# Side-chain edits in a minibinder for a nucleotidyltransferase domain

The target is a nucleotidyltransferase domain-containing protein from Patescibacteria bacterium.

Target sequence: MAENILSKRQINNLVKRLAKKAREDKMPISRAFVFGSYARNKANKNSDLDLCFISPKFKDTIQVEAYLRTEICFFKNPEYNIPIDIVACRPREFQATAPLVYEIMEHGKEIKIK

Starting binder: SRSYRLSRRARRSLRFKAKPYSPEEAEEAREKIKEFIERAKEELRKSGGKSEQARRHVDFLEDMLRTLEELMKEQ

Here is the predicted structure of the unmutated complex.
Amino acid sequence: MAENILSKRQINNLVKRLAKKAREDKMPISRAFVFGSYARNKANKNSDLDLCFISPKFKDTIQVEAYLRTEICFFKNPEYNIPIDIVACRPREFQATAPLVYEIMEHGKEIKIK
Amino acid sequence: SRSYRLSRRARRSLRFKAKPYSPEEAEEAREKIKEFIERAKEELRKSGGKSEQARRHVDFLEDMLRTLEELMKEQ
Repeated sequence: MAENILSKRQINNLVKRLAKKAREDKMPISRAFVFGSYARNKANKNSDLDLCFISPKFKDTIQVEAYLRTEICFFKNPEYNIPIDIVACRPREFQATAPLVYEIMEHGKEIKIK
Repeated sequence: SRSYRLSRRARRSLRFKAKPYSPEEAEEAREKIKEFIERAKEELRKSGGKSEQARRHVDFLEDMLRTLEELMKEQ
């Protein structure tokens, strides 16, 4: 029905909004990546948006992923009504020996959050 | 889709291998995820079941809870 391939600008805005909210909640994000089909310029209307967030301040990455996903749900922006997958990790976990991290390093695109 | 099979498996491996939970940490995480599930179900109920975003979020959180509970059994 609606065309739901997010632009790079919309993805950047989503990530920056999440970073602002996470900072306010004392979980500042230090790095963010898009990966998967969006990063490879192969997204279609059925593609998940895959995001990875990294911070030394994440205590429990399972809870961080749940938190971030819930915040998107409350943003109420219709353009974010697509499947969005979130991976949270700490810098120690962001090592190319993990297969997912290797994919993010090889094919992902970092989004500047400042 | 087939392009995401390895990525999905790798995501679960990264997500759950990074930190062994103590019993107290695991229970805290379980309780918090259940709280998020309740909030997402309330949003879905408010929409009369029509919010696809809320439905997908409930499914995500329930999968997360199931995976956490499987990890807790392995430890």

All structures and binding outcomes here are computed predictions, with no affinity measurements behind them.

## Alanine 10 to valine, alanine 54 to leucine

With valine at binder position 10 in helix 1 and leucine at 54 in helix 3, the variant ranks far higher than the start and becomes the incumbent. The start has no reliable placement on the target, whereas Val10 now rests against target Asp85 and Leu54 against target Phe74. The larger nonpolar groups plausibly anchor two separate sites, though neither edit can be credited alone.

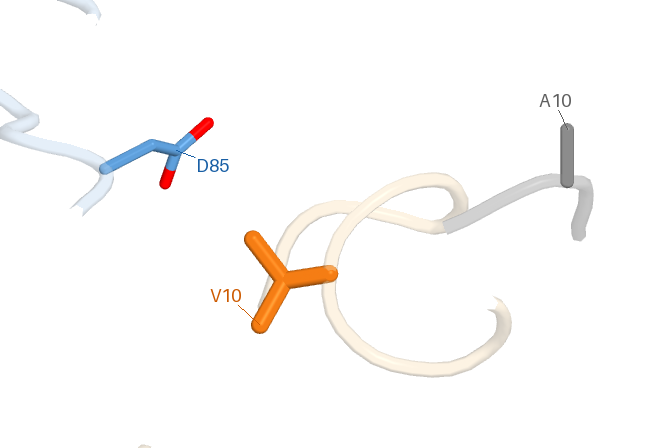
Alanine 10 to valine near target Asp85, with the old binder laid onto the new pose, the old side chain gray, the new one orange and target residues blue. Dashes in these pictures mark polar contacts in a single prediction; only those that persist from model to model count as bonds in the text.

## Arginine 56 to isoleucine, histidine 57 to tryptophan

These neighboring edits in helix 3 are predicted to be very harmful. In the incumbent, Arg56 hydrogen-bonds to target Asn81, while His57 lies against target Arg69, Thr70 and Cys73 and hydrogen-bonds to Thr70. The variant cannot be placed with confidence. Lost polar contacts or tryptophan's bulk could be responsible.

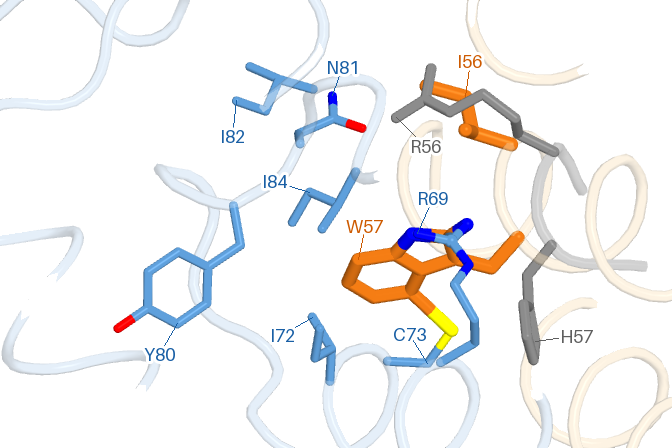
Histidine 57 to tryptophan and arginine 56 to isoleucine, with target Arg69, Cys73 and Asn81.

## Serine 51 to aspartate, histidine 57 to methionine

Aspartate in the loop before helix 3, combined with methionine at 57, ranks far lower. Neither residue at 51 holds a lasting contact with the target. Met57 keeps histidine's three neighbors, and binder Leu54 gains target Cys73, but the hydrogen bond to target Thr70 disappears. That loss is a likely cause, although the added charge may also matter.

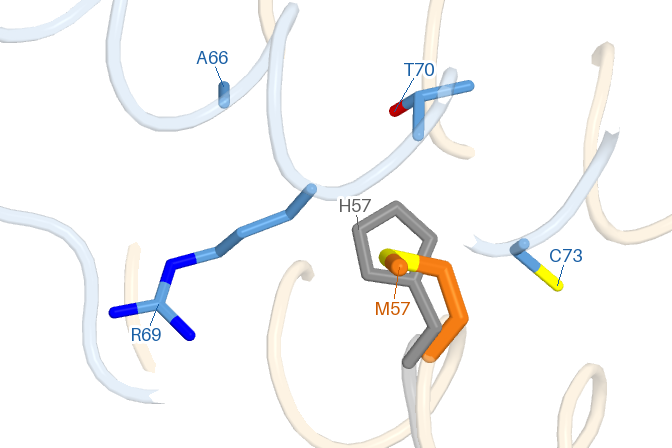
Histidine 57 to methionine, with target Ala66, Arg69, Thr70 and Cys73.

## Glutamate 52 to alanine

Shortening this helix 3 residue to alanine is computed to be strongly unfavorable. Glu52 only grazes target Asn81, and Ala52 makes no persistent contact. So small a change at the interface does not explain the result.

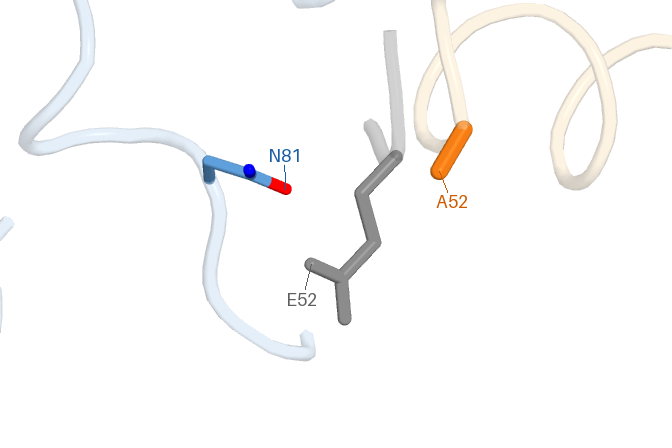
Glutamate 52 to alanine, with target Asn81.

## Phenylalanine 60 to tyrosine

With tyrosine at 60 in helix 3, the variant is predicted to bind much more tightly and becomes the incumbent. The ring stays against target Arg69 and now also meets target Asp85, to which it hydrogen-bonds. The added hydroxyl appears to suit that carboxylate at no cost in ring packing.

Binder Ser7 also gains a hydrogen bond to Asp85, binder His57 gains one to Arg69, and binder Tyr4 reaches target Pro83. Salt bridges from binder Arg9 to Asp85 and binder Arg39 to target Glu71 are lost.

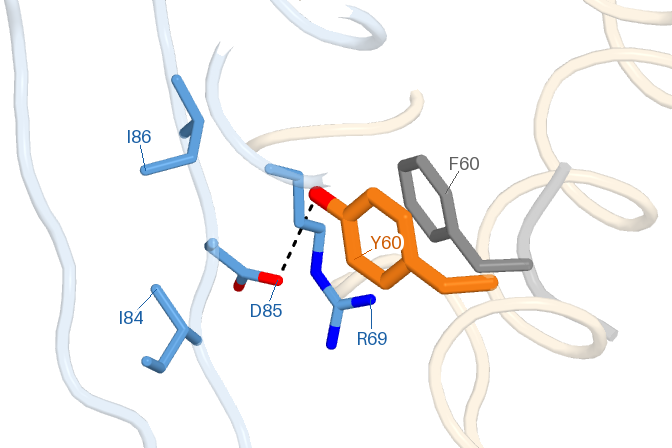
Phenylalanine 60 to tyrosine, with target Arg69, Ile84, Asp85 and Ile86.

## Tyrosine 4 to tryptophan, alanine 18 to tryptophan

Placing tryptophans in the N-terminal loop and helix 1 yields a variant that ranks lower. Trp4 extends tyrosine's contact with target Pro83 to Arg69, Asn81 and Ile82, and Trp18 sits against target Ile62, which alanine only brushes. However, binder His57 loses its hydrogen bond to Arg69, and binder Glu43 its salt bridge to target Lys76. The extra bulk may disturb more than it adds.

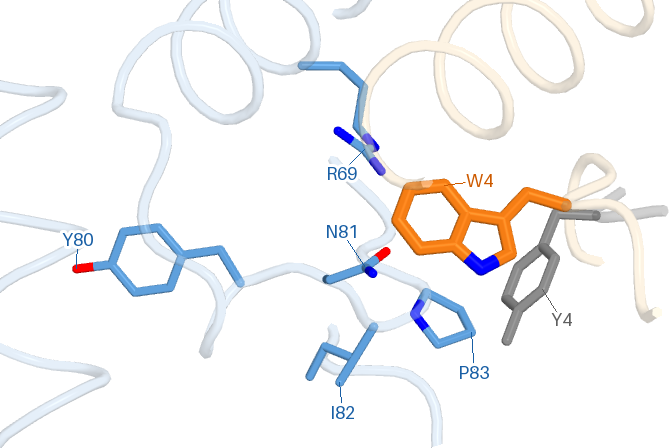
Tyrosine 4 to tryptophan, with target Arg69, Asn81, Ile82 and Pro83.

## Glutamate 43 to methionine, leucine 68 to phenylalanine

Methionine in helix 2 together with phenylalanine in helix 3 is predicted to be harmful. Met43 keeps glutamate's contact with target Phe74 but cannot form its salt bridge to target Lys76. Phe68 reaches target Ile62, where leucine has no stable partner. The binder shifts, and its Tyr4, Ser7 and Arg9 lose contacts with target Pro83, Asp85 and Leu100, respectively. Either edit could drive the movement.

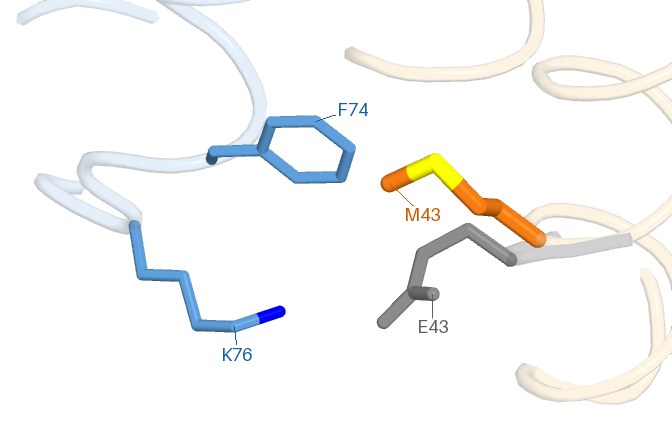
Glutamate 43 to methionine, with target Phe74 and Lys76.

## Arginine 39 to methionine, arginine 56 to asparagine

Replacing these arginines in helices 2 and 3 is computed to be favorable, and both edits pass into the new incumbent. Met39 keeps the contact with target Phe74, offering the ring an uncharged partner. Asn56 hydrogen-bonds to target Asn81, which Arg56 only skims in the previous incumbent. Binder Gln53 trades contact with target Cys73 for a hydrogen bond to the backbone of target Asn77. Both edits look chemically well matched, but their contributions are not separated.

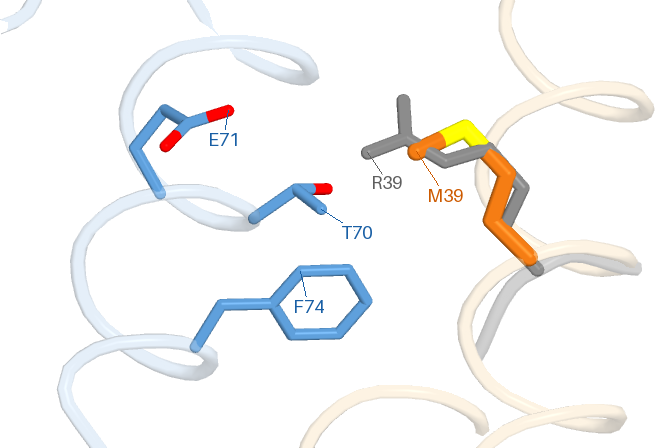
Arginine 39 to methionine, with target Thr70, Glu71 and Phe74.

## Serine 1 to asparagine, leucine 54 to methionine

Asparagine at the N-terminus and methionine at 54 leave the ranking about level, so the incumbent stays. Position 1 has no regular target partner in either form. Met54 retains leucine's contacts with target Cys73 and Phe74 and adds Lys76, suggesting that either nonpolar chain can cover this patch.

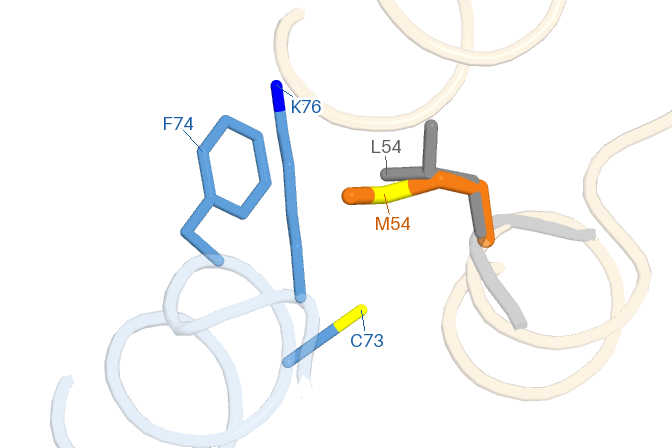
Leucine 54 to methionine, with target Cys73, Phe74 and Lys76.

## Glutamine 53 to glycine

Glycine at 53 in helix 3 is predicted to weaken binding. It gives up glutamine's hydrogen bond to the target Asn77 backbone and retains only glancing contact with target Cys73 and Asn81. The binder moves, breaking the contacts of its Ser7 and Val10 with target Asp85 and its Arg9 salt bridge to target Glu103. The lost side chain and glycine's poor helix propensity may both contribute.

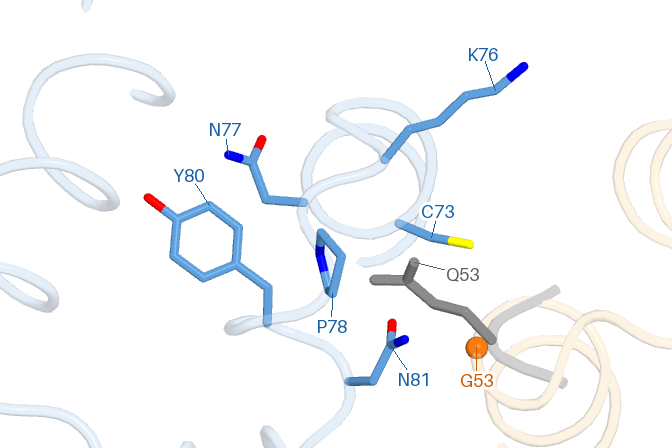
Glutamine 53 to glycine, with target Cys73, Asn77 and Asn81.

## Alanine 18 to valine

Valine at 18 in helix 1 is predicted to be harmless, but offers no gain and is not retained. Like alanine, it makes only marginal contact with target Ile62.

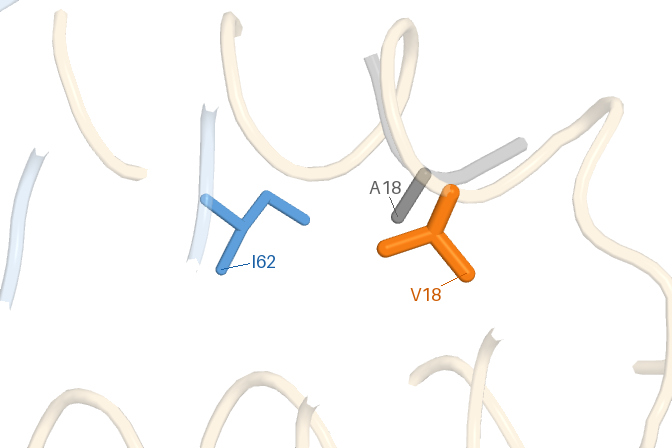
Alanine 18 to valine, with target Ile62.

## Phenylalanine 36 to tyrosine, histidine 57 to leucine

The variant carrying Tyr36 in helix 2 and Leu57 ranks far below the incumbent. Tyr36 preserves phenylalanine's contacts with target Ala66, Tyr67 and Thr70. Leu57 occupies histidine's site but cannot hydrogen-bond to target Arg69 or Thr70, making it the likelier culprit. The binder also shifts, and its Ser7, Val10 and Arg9 again lose their links to target Asp85 and Glu103.

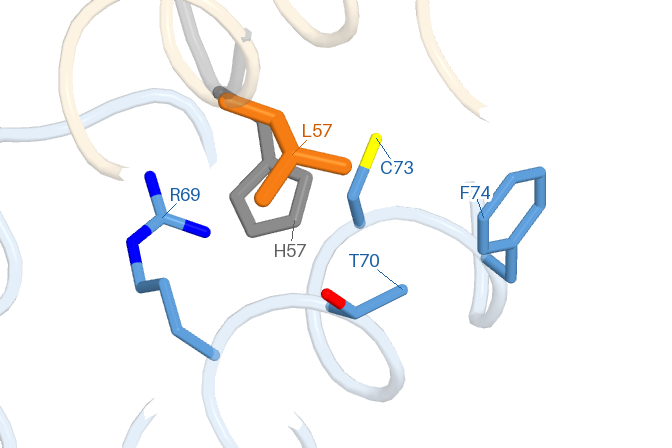
Histidine 57 to leucine, with target Arg69, Thr70, Cys73 and Phe74.

## Valine 10 to isoleucine, histidine 57 to asparagine

Combining Ile10 with Asn57 is computed to be unfavorable. Ile10 meets target Asp85 as valine does. Asn57 preserves both hydrogen bonds but no longer fits closely against target Thr70. Binder Glu43, Gln53 and Leu54 lose their links to target Lys76, Asn77 and Cys73, respectively. Hydrogen bonding alone may not replace the histidine ring, although the edit at 10 could share the blame.

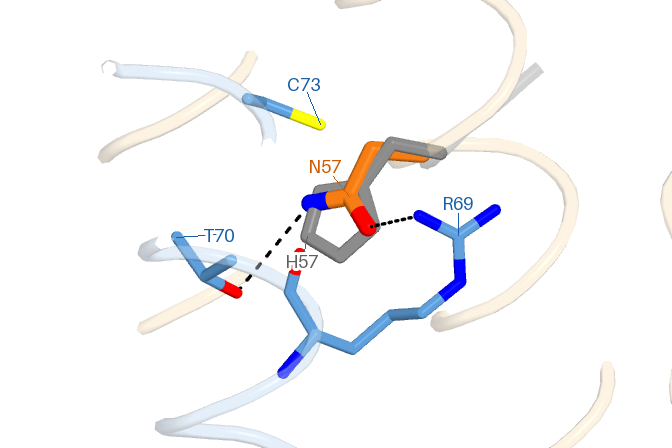
Histidine 57 to asparagine, with target Arg69, Thr70 and Cys73.

## Phenylalanine 36 to tyrosine, glutamine 53 to asparagine

Paired with Asn53, Tyr36 gives a variant that ranks about even with the incumbent, and neither edit is kept. Tyr36 again matches phenylalanine's contacts. The shorter amide at 53 stays beside target Asn81 and hydrogen-bonds to the backbone of target Cys73 instead of Asn77. Binder Tyr60 switches its hydrogen bond from target Asp85 to the Ile86 backbone. Tyr36 thus seems tolerated, which points further to Leu57 in the earlier pairing.

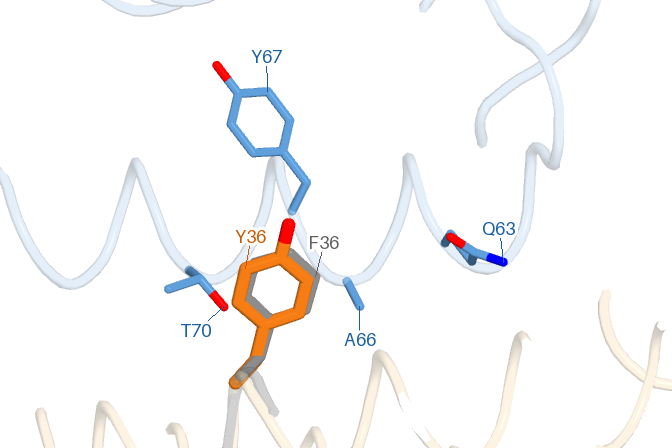
Phenylalanine 36 to tyrosine, with target Gln63, Ala66, Tyr67 and Thr70.

## Tyrosine 21 to tryptophan, isoleucine 33 to methionine

With tryptophan in the loop after helix 1 and methionine in helix 2, the variant is predicted to bind much more weakly. Tyr21 touches target Asp60 and Ile62 and hydrogen-bonds to Asp60, whereas Trp21 keeps only Ile62. Met33 firms up isoleucine's faint contact with target Ala66, but binder Met64 loses that residue. Binder Lys17 and Gln53 also lose hydrogen bonds to target Thr61 and Asn77. The missing tyrosine hydroxyl is a plausible, unisolated cause.

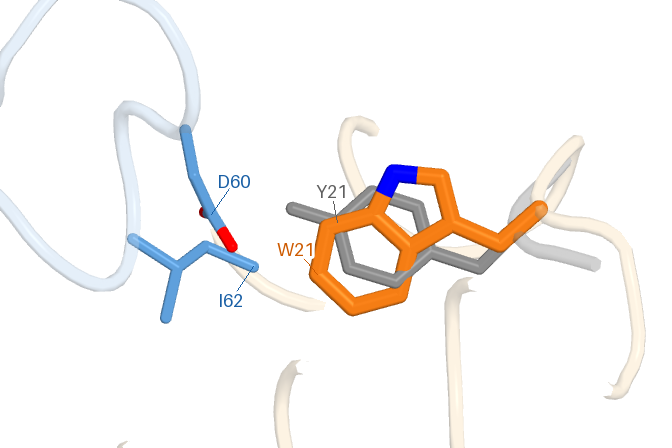
Tyrosine 21 to tryptophan, with target Asp60 and Ile62.

## Histidine 57 to methionine

On its own, methionine at 57 is predicted to be very harmful. It lies against target Thr70, Cys73 and Phe74, leaving Arg69 and forfeiting both hydrogen bonds. Binder Leu54 loses Phe74, and binder Glu43 loses its salt bridge to target Lys76. This single edit isolates the importance of histidine and suggests that nonpolar contact cannot replace its polar ring.

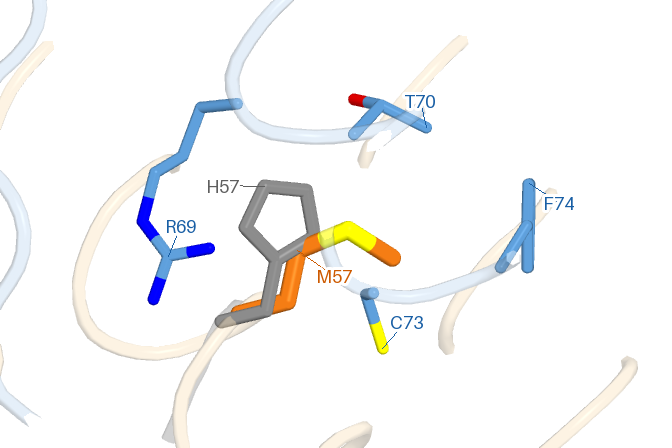
Histidine 57 to methionine, with target Arg69, Thr70, Cys73 and Phe74.

## Phenylalanine 36 to tryptophan

Enlarging the ring at 36 to tryptophan lowers the ranking. Trp36 adds target Gln63 to phenylalanine's contacts, but the binder is displaced. Its Arg15 and Phe16 find new partners, while its Ser7, Val10 and Arg9 lose their links to target Asp85 and Glu103. The site appears to accommodate a single ring better than a fused pair.

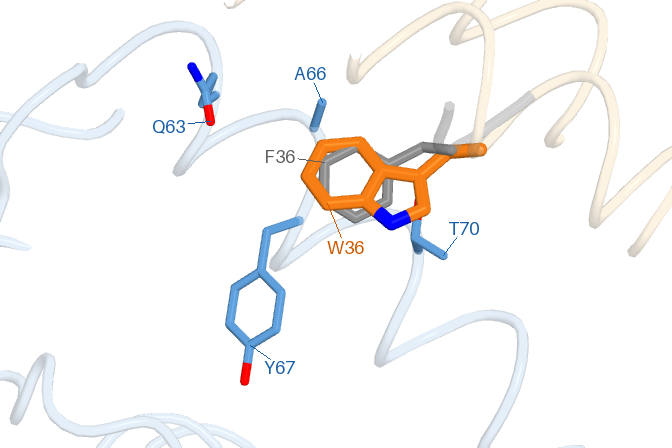
Phenylalanine 36 to tryptophan, with target Gln63, Ala66, Tyr67 and Thr70.

## Alanine 18 to methionine

Methionine at 18 is computed to be neutral, and the incumbent stands. The longer chain makes fuller contact with target Ile62 than alanine does, without an evident benefit.

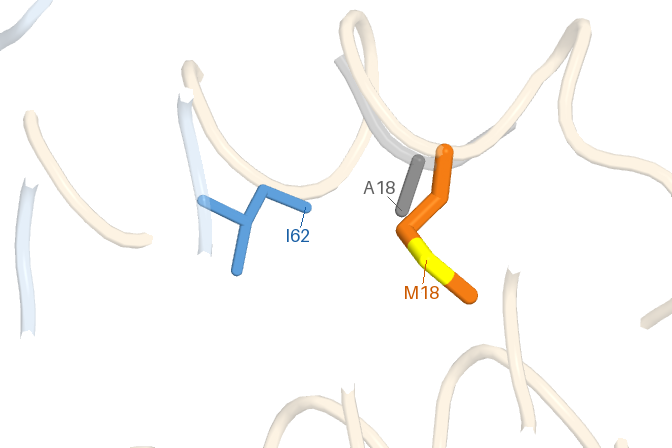
Alanine 18 to methionine, with target Ile62.

## The resulting design

The best design carries Val10, Met39, Leu54, Asn56 and Tyr60. It ranks far higher than the start and has a confidently predicted interface.

Final binder: SRSYRLSRRVRRSLRFKAKPYSPEEAEEAREKIKEFIEMAKEELRKSGGKSEQLRNHVDYLEDMLRTLEELMKEQ

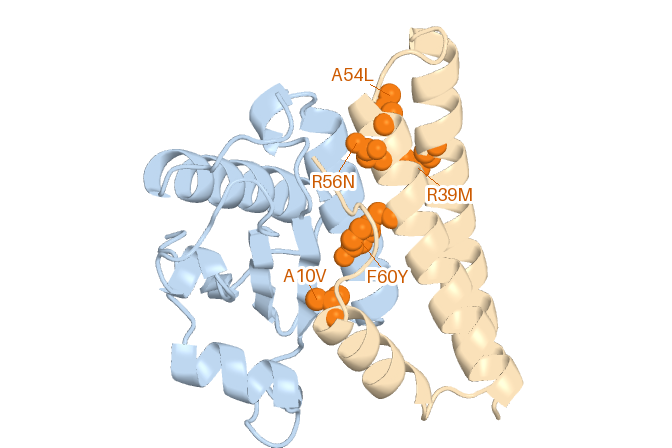
The final complex, with the target pale blue, the binder pale orange and side chains that differ from the start as orange spheres.

## What the target wants from a binder

The predictions favor polar rings at the center of the interface: histidine at binder position 57, hydrogen-bonding to target Arg69 and Thr70, and tyrosine at 60, reaching target Asp85. Around them, they favor phenylalanine or tyrosine at 36 against target Ala66, Tyr67 and Thr70, and nonpolar chains at 39 and 54 beside target Phe74. Amides at 53 and 56 suit the target loop bearing Asn77 and Asn81.

At the edges, the preferred arrangement keeps binder Ser7 and Val10 on target Asp85, and pairs binder Arg9 with target Asp50 and Glu103. It also joins binder Lys17 to target Thr61 and Glu65, binder Tyr21 to target Asp60, and binder Glu43 to target Lys76. Several of these preferences rest on paired edits or modelled contacts alone. Position 18 tolerates alanine, valine or methionine.

The predictions disfavor replacing binder His57, removing the side chain at 53, and shortening binder Glu52 to alanine despite its scant contact. Every variant that adds tryptophan ranks lower, and extra contact generally fails to help when it costs hydrogen bonds or moves the binder off target Asp85.